Fitting a nanobody to the helices of a STAS/SEC14 domain protein

How can a binder cover oily side chains while satisfying the charges beside them? That is the problem at this site on a STAS/SEC14 domain-containing protein from unclassified Deltaproteobacteria, where helices display leucines and a tryptophan among aspartates, lysines and a glutamine. All structures and outcomes here are computational predictions, and none comes from an experiment.

Target: MSEIVIDHSCKPIIFAKFTGPPEDQGILKYLDASDVDIARGEPYVLILEAMKLDTLSTTQRKLFASWIETNRLEIQRLCAGQAYVVPSVLQRMVIRSIFMLQPMPVAYKVFSTPKEAWEWCLERLEENNVTFEERIRTCPISA

Starting nanobody: QVQLVESGGGLVQPGRSLRLSCAASGYSLAKPVNAWYRQAPGKQRELVASILVLGTELYADSVKGRFTISRDNGKNTVYLQMNSLKPEDTAVYYCNVLDSDYWGQGTQVTVSS

The two are predicted to dock like this:
């Protein structure tokens, strides 16, 4: 059974990871946590790592798109960027298919490693004048 | 002794409406993510609708615009309002509480002329 791990210890960077093929319950848990992040009302950036994203069914892709549609204005207001850590072109195509259904309203970028995603997220925070503690300049995520 | 009980299923003609209820005892439905799933004969169980903790509603594309999920915390009950029913909606419908992995027994919905 795939699990979703969500780490808020380095806010405003929020790190989420699907440890295997995403399943309905893990997707719902991720989307529920995303609601809470928006409701907090503080600027953030998100890193989502998903090595098996290509297993998403059409129904599952539409769950992500529906969530974006519902929360579009709040995402635009609060999110400084979204980074996706995925291993290959297949997962990038899944991301594109979701955004064809509902365009991501903020900057996003795809990376092969969590370190690259972390560095980009710091740039997004700085460009958007979001204050953060110096300790988060060092990515805590290893392999 | 947590129990989830679905009710409100039945046989209806295409185009009609039904309201399914999921009543809980021994557990609060206000805190967890609540979902409706359905399973047609010979098919895998599929997500139909969900209501997130803060009230966001999510729907499978096949039911969007026709079905509405809602929650009544006073009655500790989650509902699925199903309008404009089609034969393709024929299935056993289950309610689920995500964080506790509780499931009900299911209620049959049959849409047939």
């Amino acid at each position: 059974m795939s699990e979703i791990v969500i780490d808020h210890s380095c806010k405003p960077i929020i790190f989420a990871k699907f440890t295997g093929p995403p399943e309905d319950q893990g997707i719902l848990k991720y989307l529920d946590a995303s609601d809470v992040d928006i409701a907090r009302g503080e600027p953030y950036v998100l890193i989502l790592e998903a090595m098996k994203l290509d297993t998403l069914s059409t129904t599952q892709r539409k769950l992500f798109a529906s969530w974006i549609e519902t929360n579009r204005l709040e995402i635009q207001r609060l999110c400084a960027g979204q980074a996706y850590v995925v291993p290959s072109v297949l997962q990038r195509m899944v991301i594109r298919s979701i955004f064809m259904l509902q365009p991501m309203p903020v900057a996003y970028k795809v990376f092969s490693t969590p370190k690259e995603a972390w560095e980009w997220c710091l740039e997004r925070l700085e460009e958007n004048n979001v204050t953060f503690e110096e300790r988060i300049r060092t990515c805590p995520i290893s392999a | 002794q947590v129990q989830l009980v679905e009710s409100g299923g039945g046989l209806v003609q295409p185009g009609r409406s039904l309201r399914l209820s999921c009543a809980a005892s021994g557990y609060s439905l206000a805190k967890p993510v609540n979902a409706w799933y359905r399973q047609a004969p010979g098919k895998q169980r599929e997500l139909v609708a969900s209501i997130l903790v803060l009230g966001t509603e999510l729907y499978a594309d096949s039911v969007k615009g026709r079905f509405t999920i809602s929650r009544d915390n006073g009655k500790n009950t989650v509902y699925l309002q199903m309008n404009s029913l089609k034969p393709e909606d024929t299935a056993v419908y289950y309610c689920n509480v995500l964080d506790s992995d509780y499931w009900g027994q299911g209620t049959q919905v049959t849409v047939s002329s």

Numbering is sequential along each chain and follows no antibody scheme. Every mutation is in the nanobody, and each mutant is compared with the parent, the best design so far.

What happens when Val33 goes to Leu, Ser50 to Asn, Leu52 to Asn and Leu98 to Gly? Val33 in CDR1 touches target Leu28 and Asp32. In CDR2, Ser50 meets target Leu28, and Leu52 meets Leu31 and Asp32. Leu98 in CDR3 lies against target Gln25, Leu28 and Lys29. Predicted binding is much weaker, and no reliable pose emerges. Losing two leucines probably uncovers the oily patch, though no single mutation can be blamed.

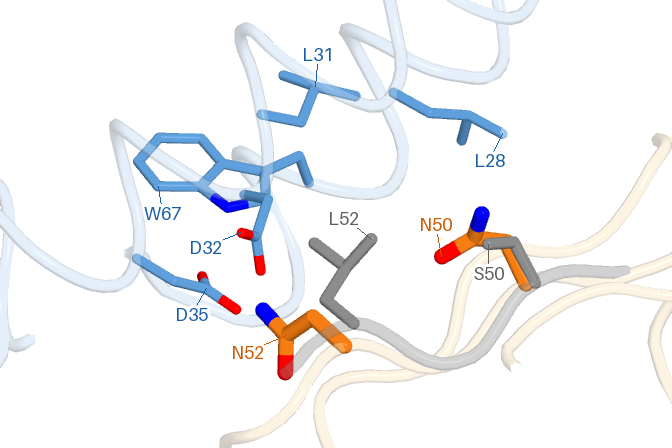
Leu52 to Asn and Ser50 to Asn, laid onto the parent's pose near target Leu28, Leu31 and Asp32, with old side chains gray, new ones orange and target residues blue. Each close-up shows one of several predicted models, with close polar atoms joined by dashes; some don't hold up in repeat predictions, and the text doesn't count them.

How does a mutant with Val33 to Ala, Val53 to Thr and Leu58 to Tyr fare? Val33 touches target Leu28 and Asp32. In CDR2, Val53 rests on target Asp32 and hydrogen-bonds to it through the backbone, while Leu58 touches target Leu31 and Trp67. The modelled interface improves, and this becomes the parent. Thr53 adds a second hydrogen bond to target Asp32, Tyr58 spreads over Leu31, Leu63 and Ser66, and Ala33 only grazes Asp32. The hydroxyl and the broad ring may together outweigh some lost framework contacts, including a salt bridge from binder Lys64 to target Glu69.

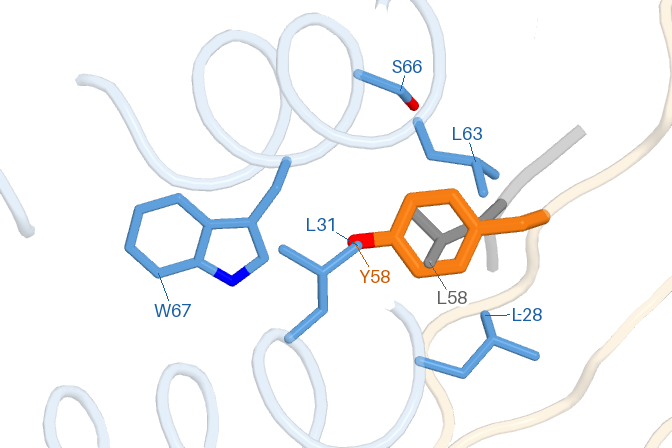
Leu58 to Tyr beside target Leu31, Leu63, Ser66 and Trp67.

What follows from Leu52 to Val, Tyr58 to Arg, Asn96 to Arg and Leu98 to Gln? Leu52, Tyr58 and Leu98 all touch target leucines, and Asn96 in CDR3 hydrogen-bonds to target Gln25. The modelled interface deteriorates sharply, leaving no trustworthy pose. Shorter or more polar side chains plausibly cover those leucines poorly, but the four effects cannot be separated.

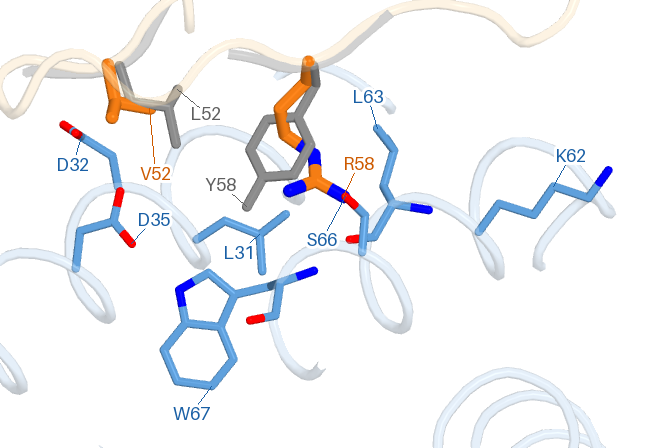
Tyr58 to Arg and Leu52 to Val, laid onto the parent's pose near target Leu31, Leu63 and Trp67.

What does Tyr58 to Gln do alone, where the ring lies across target Leu31, Leu63 and Ser66? It makes predicted binding far weaker. Gln58 touches target Leu63 and hydrogen-bonds to its backbone, but reaches neither Leu31 nor Ser66. Since leucine and tyrosine both serve here, nonpolar surface seems to matter more than an extra hydrogen bond.

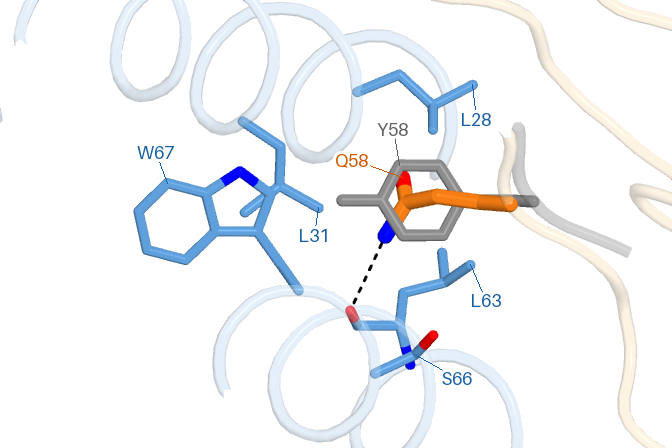
Tyr58 to Gln near target Leu31, Leu63 and Ser66.

What is the effect of Leu52 to Phe, Thr56 to Ile, Leu98 to Pro and Asp99 to Gly? Leu52 meets target Leu31 and Asp32, and Thr56 in CDR2 hydrogen-bonds to target Asp35. In CDR3, Leu98 touches target Leu28 and Lys29, and Asp99 brushes Lys29. Predicted binding is much weaker, with no dependable pose. Isoleucine lacks threonine's hydroxyl, the ring may crowd its neighbours, and proline and glycine may reshape CDR3.

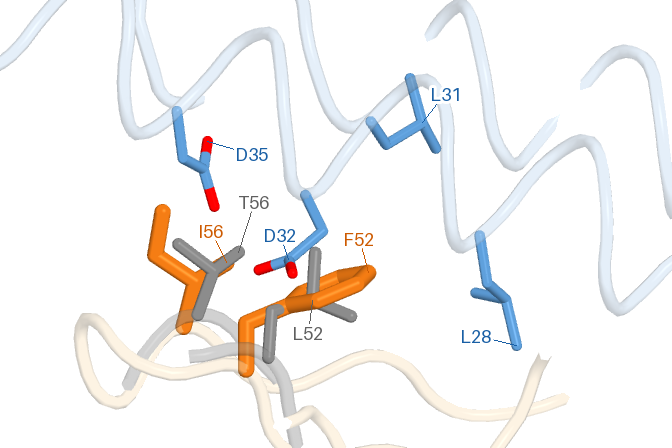
Leu52 to Phe and Thr56 to Ile, laid onto the parent's pose near target Leu31, Asp32 and Asp35.

Where do Ala35 to Val, Asn96 to Ser, Leu98 to Glu and Asp99 to Tyr lead? Ala35 in CDR1 grazes target Leu28, Asn96 bonds to target Gln25, Leu98 covers target Leu28 and Lys29, and Asp99 brushes that lysine. The modelled interface deteriorates greatly. Val35 now rests on target Leu28, Ser96 keeps the bond, and Tyr99 touches target Gln25, Leu28, Lys29 and Asp32, hydrogen-bonding to the last. Glu98, however, has no steady contact, and framework Leu47 leaves target Leu28. Replacing an oily contact with a charge may cost more than the additions repay.

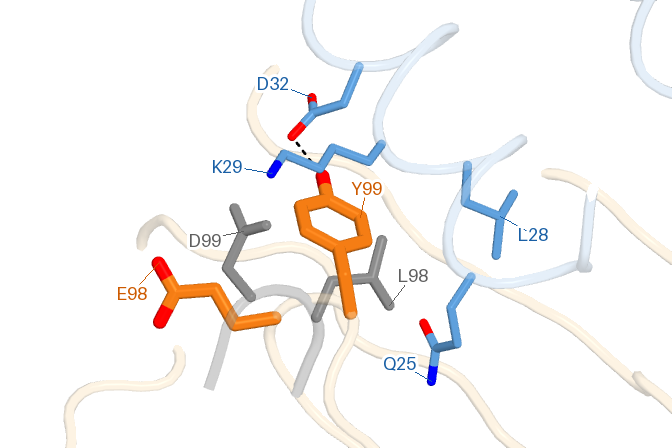
Asp99 to Tyr and Leu98 to Glu near target Gln25, Leu28, Lys29 and Asp32.

How do Ala30 to Ser, Leu98 to Ile and Asp99 to Leu compare? Ala30 in CDR1 has no steady contact, while Leu98 lies on target Leu28 and Lys29 and Asp99 skims Lys29. Predicted binding is essentially unchanged, so the parent stays. Ile98 keeps both contacts and adds a backbone hydrogen bond to target Gln25. Ser30 stays clear, and Leu99 only skims target Lys29 and Asp32. Isoleucine appears able to do leucine's job here.

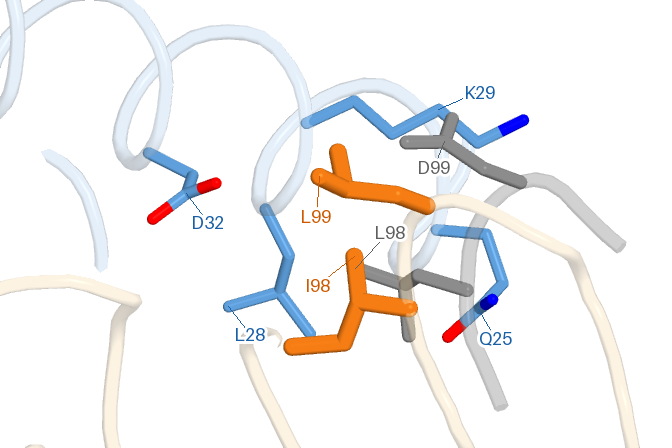
Leu98 to Ile and Asp99 to Leu near target Gln25, Leu28 and Lys29.

What comes of Leu52 to His alone, against target Leu31 and Asp32? Predicted binding is far weaker, and the pose becomes uncertain. Histidine can pair with an aspartate, but its flat, polar ring probably fits poorly against the target leucine.

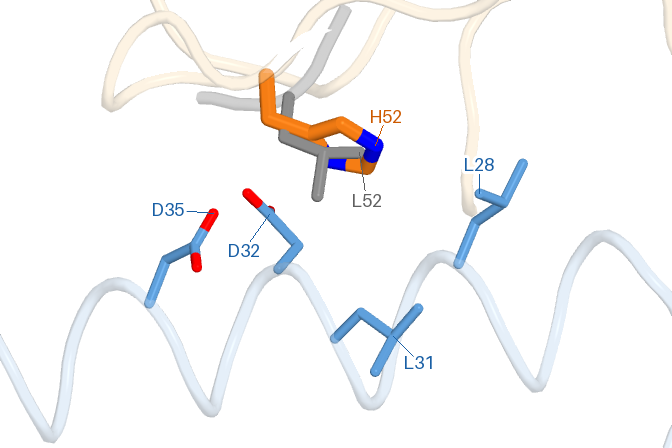
Leu52 to His, laid onto the parent's pose near target Leu31, Asp32 and Asp35.

And what of Leu52 to Tyr, at the same contact with target Leu31 and Asp32? The modelled interface deteriorates severely, without a credible pose. Tyrosine offers ample nonpolar surface, so shape or bulk is the likelier trouble.

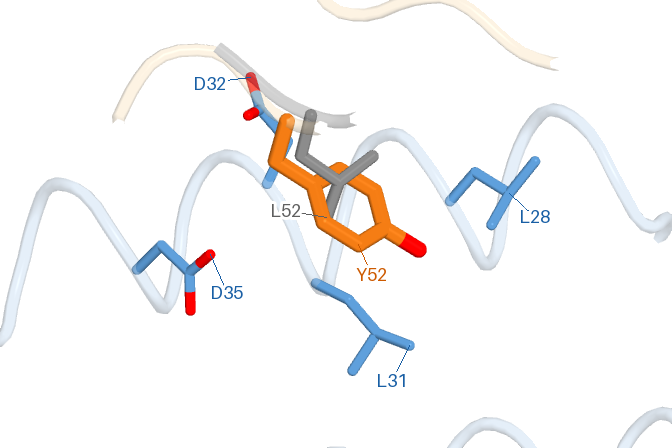
Leu52 to Tyr near target Leu28, Leu31 and Asp32.

What does Leu54 to Ala do in CDR2, where the leucine touches target Asp35 and Val36? Predicted binding is stronger, and the mutant becomes the parent. Ala54 gives up target Val36 but stays on Asp35 and forms a backbone hydrogen bond to it. Binder Leu52 also reaches that aspartate, Ala33 settles on target Asp32, and Leu47 regains target Leu63. The smaller side chain may let the loop sit closer to the helix.

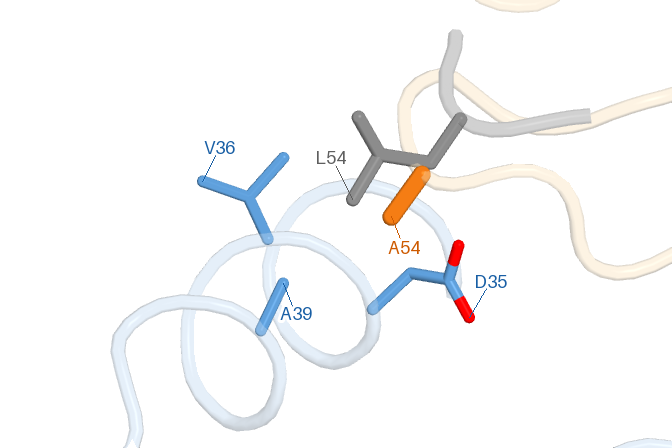
Leu54 to Ala beside target Asp35, Val36 and Ala39.

How does Leu52 to Thr fare, now that the leucine touches target Leu31, Asp32 and Asp35? Predicted binding is much weaker, and no pose can be trusted. Threonine is probably too short and polar to fill the space. With the two rings, this suggests a need for leucine's particular shape and oiliness.

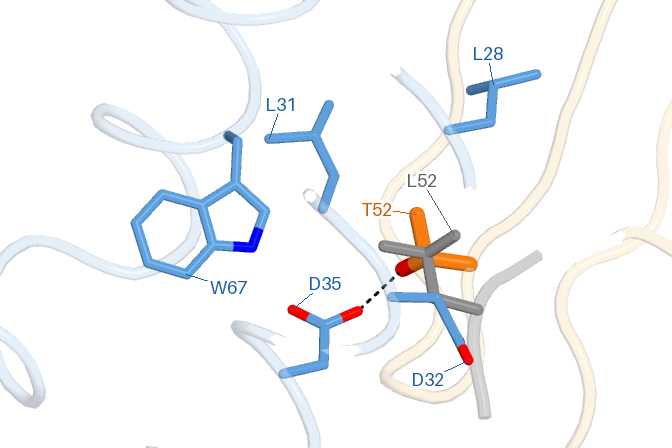
Leu52 to Thr, laid near target Leu31, Asp32 and Asp35.

What results from Ala54 to Ile, where alanine touches target Asp35 and bonds to it through the backbone? The modelled interface deteriorates steeply. Ile54 touches target Asp35 and Ala39, but the backbone bonds from binder positions 54 and 55 to Asp35 both vanish, and Thr56 leaves target Trp67. Branching next to the backbone may distort the loop, which would explain why leucine was better tolerated.

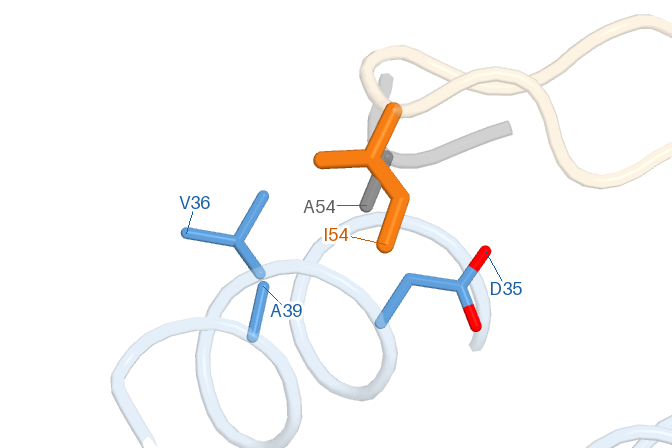
Ala54 to Ile beside target Asp35, Val36 and Ala39.

What do Ala33 to Ser, Leu52 to Val and Leu98 to Val do together? Ala33 rests on target Asp32, Leu52 on target Leu31, Asp32 and Asp35, and Leu98 on target Leu28 and Lys29. Predicted binding is far weaker, with no settled pose. Valine is oily but may lack the reach at either position, and the serine's share is unknown.

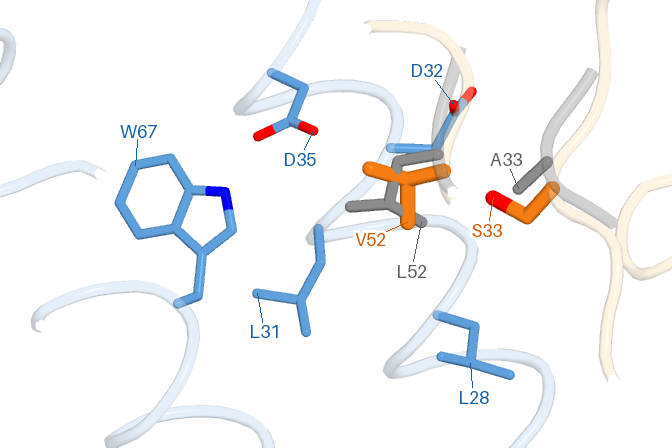
Leu52 to Val and Ala33 to Ser, laid onto the parent's pose near target Leu31, Asp32 and Asp35.

What about Pro32 to Arg in CDR1, with Leu98 to Ile, Asp99 to Glu and Asp101 to Asn in CDR3? Of these, only Leu98 has steady contacts in the parent, with target Leu28 and Lys29. The modelled interface improves, and all four mutations carry forward. Ile98 preserves those contacts, Asn101 touches and hydrogen-bonds to target Gln25, Glu99 brushes target Lys29, and Arg32 makes no lasting contact. The amide pairing may help, as may removing negative charge near an acidic surface, but neither is isolated.

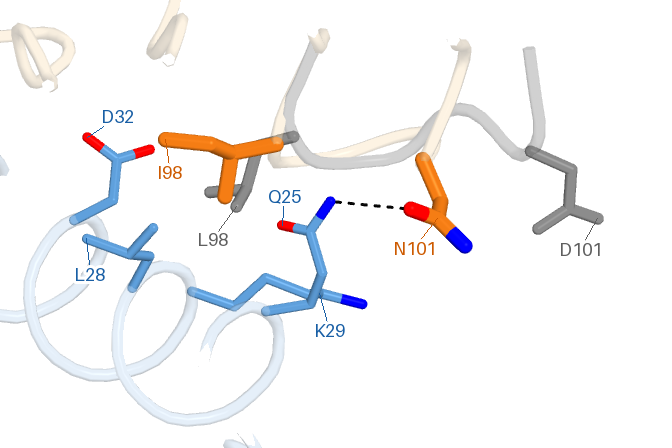
Leu98 to Ile and Asp101 to Asn near target Gln25, Leu28 and Lys29.

How does the parent respond to Ala54 to Arg, Glu57 to Tyr and Asn101 to Ser? Ala54 touches and bonds to target Asp35, Glu57 in CDR2 grazes target Ser66, and Asn101 bonds to target Gln25. Predicted binding is much weaker. Arg54 keeps the backbone bond, reaches target Ile38 and Ala39, hydrogen-bonds to Asn71 and forms a salt bridge with Glu74. Tyr57 still only grazes target Ser66, and Ser101 loses the bond to Gln25. Binder Gly55 loses its bond to target Asp35, and Thr56 loses target Trp67 and Asn71. These losses plausibly outweigh arginine's new partners.

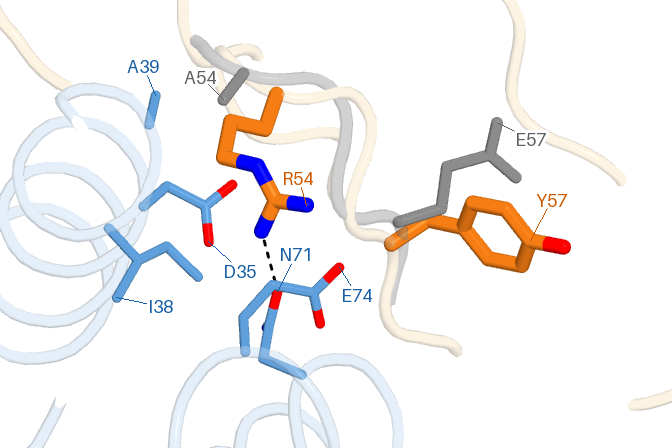
Ala54 to Arg and Glu57 to Tyr near target Asp35, Asn71 and Glu74.

The best design overall carries Arg32, Ala33, Thr53, Ala54, Tyr58, Ile98, Glu99 and Asn101. Its predicted binding is far stronger than that of the starting nanobody, and its interface is modelled with confidence.

Final nanobody: QVQLVESGGGLVQPGRSLRLSCAASGYSLAKRANAWYRQAPGKQRELVASILTAGTEYYADSVKGRFTISRDNGKNTVYLQMNSLKPEDTAVYYCNVIESNYWGQGTQVTVSS

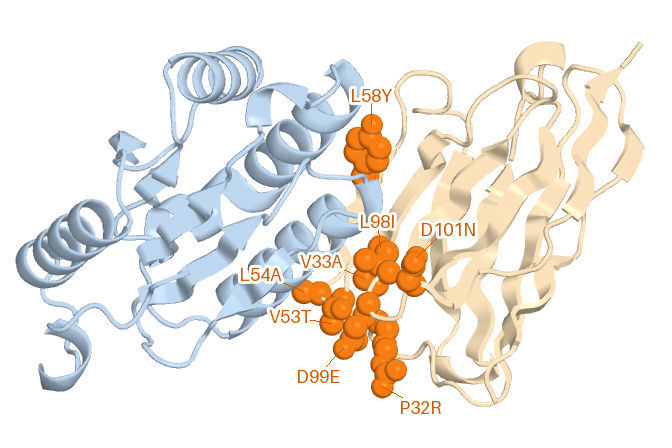
The whole final complex, with the target pale blue, the binder pale orange and side chains that differ from the start as orange spheres.

For this target, the predictions favor nonpolar cover for its leucines. Binder Leu52 lies on target Leu31, Tyr58 and framework Leu47 on target Leu63, and leucine or isoleucine at 98 on target Leu28 and Lys29. Around these they favor compact hydrogen-bonding groups: Thr53 for target Asp32, the backbone of Ala54 and Gly55 plus Thr56 for target Asp35, and Asn96 and Asn101 for target Gln25. Binder Asp61 adds a salt bridge to target Lys62.

The predictions argue against rings or short polar residues at binder position 52, glutamine at 58 and isoleucine at 54. Less certainly, because other mutations came along, they also disfavor short or polar residues at 98, and long side chains at 54 that gain distant contacts while CDR2 loses close ones.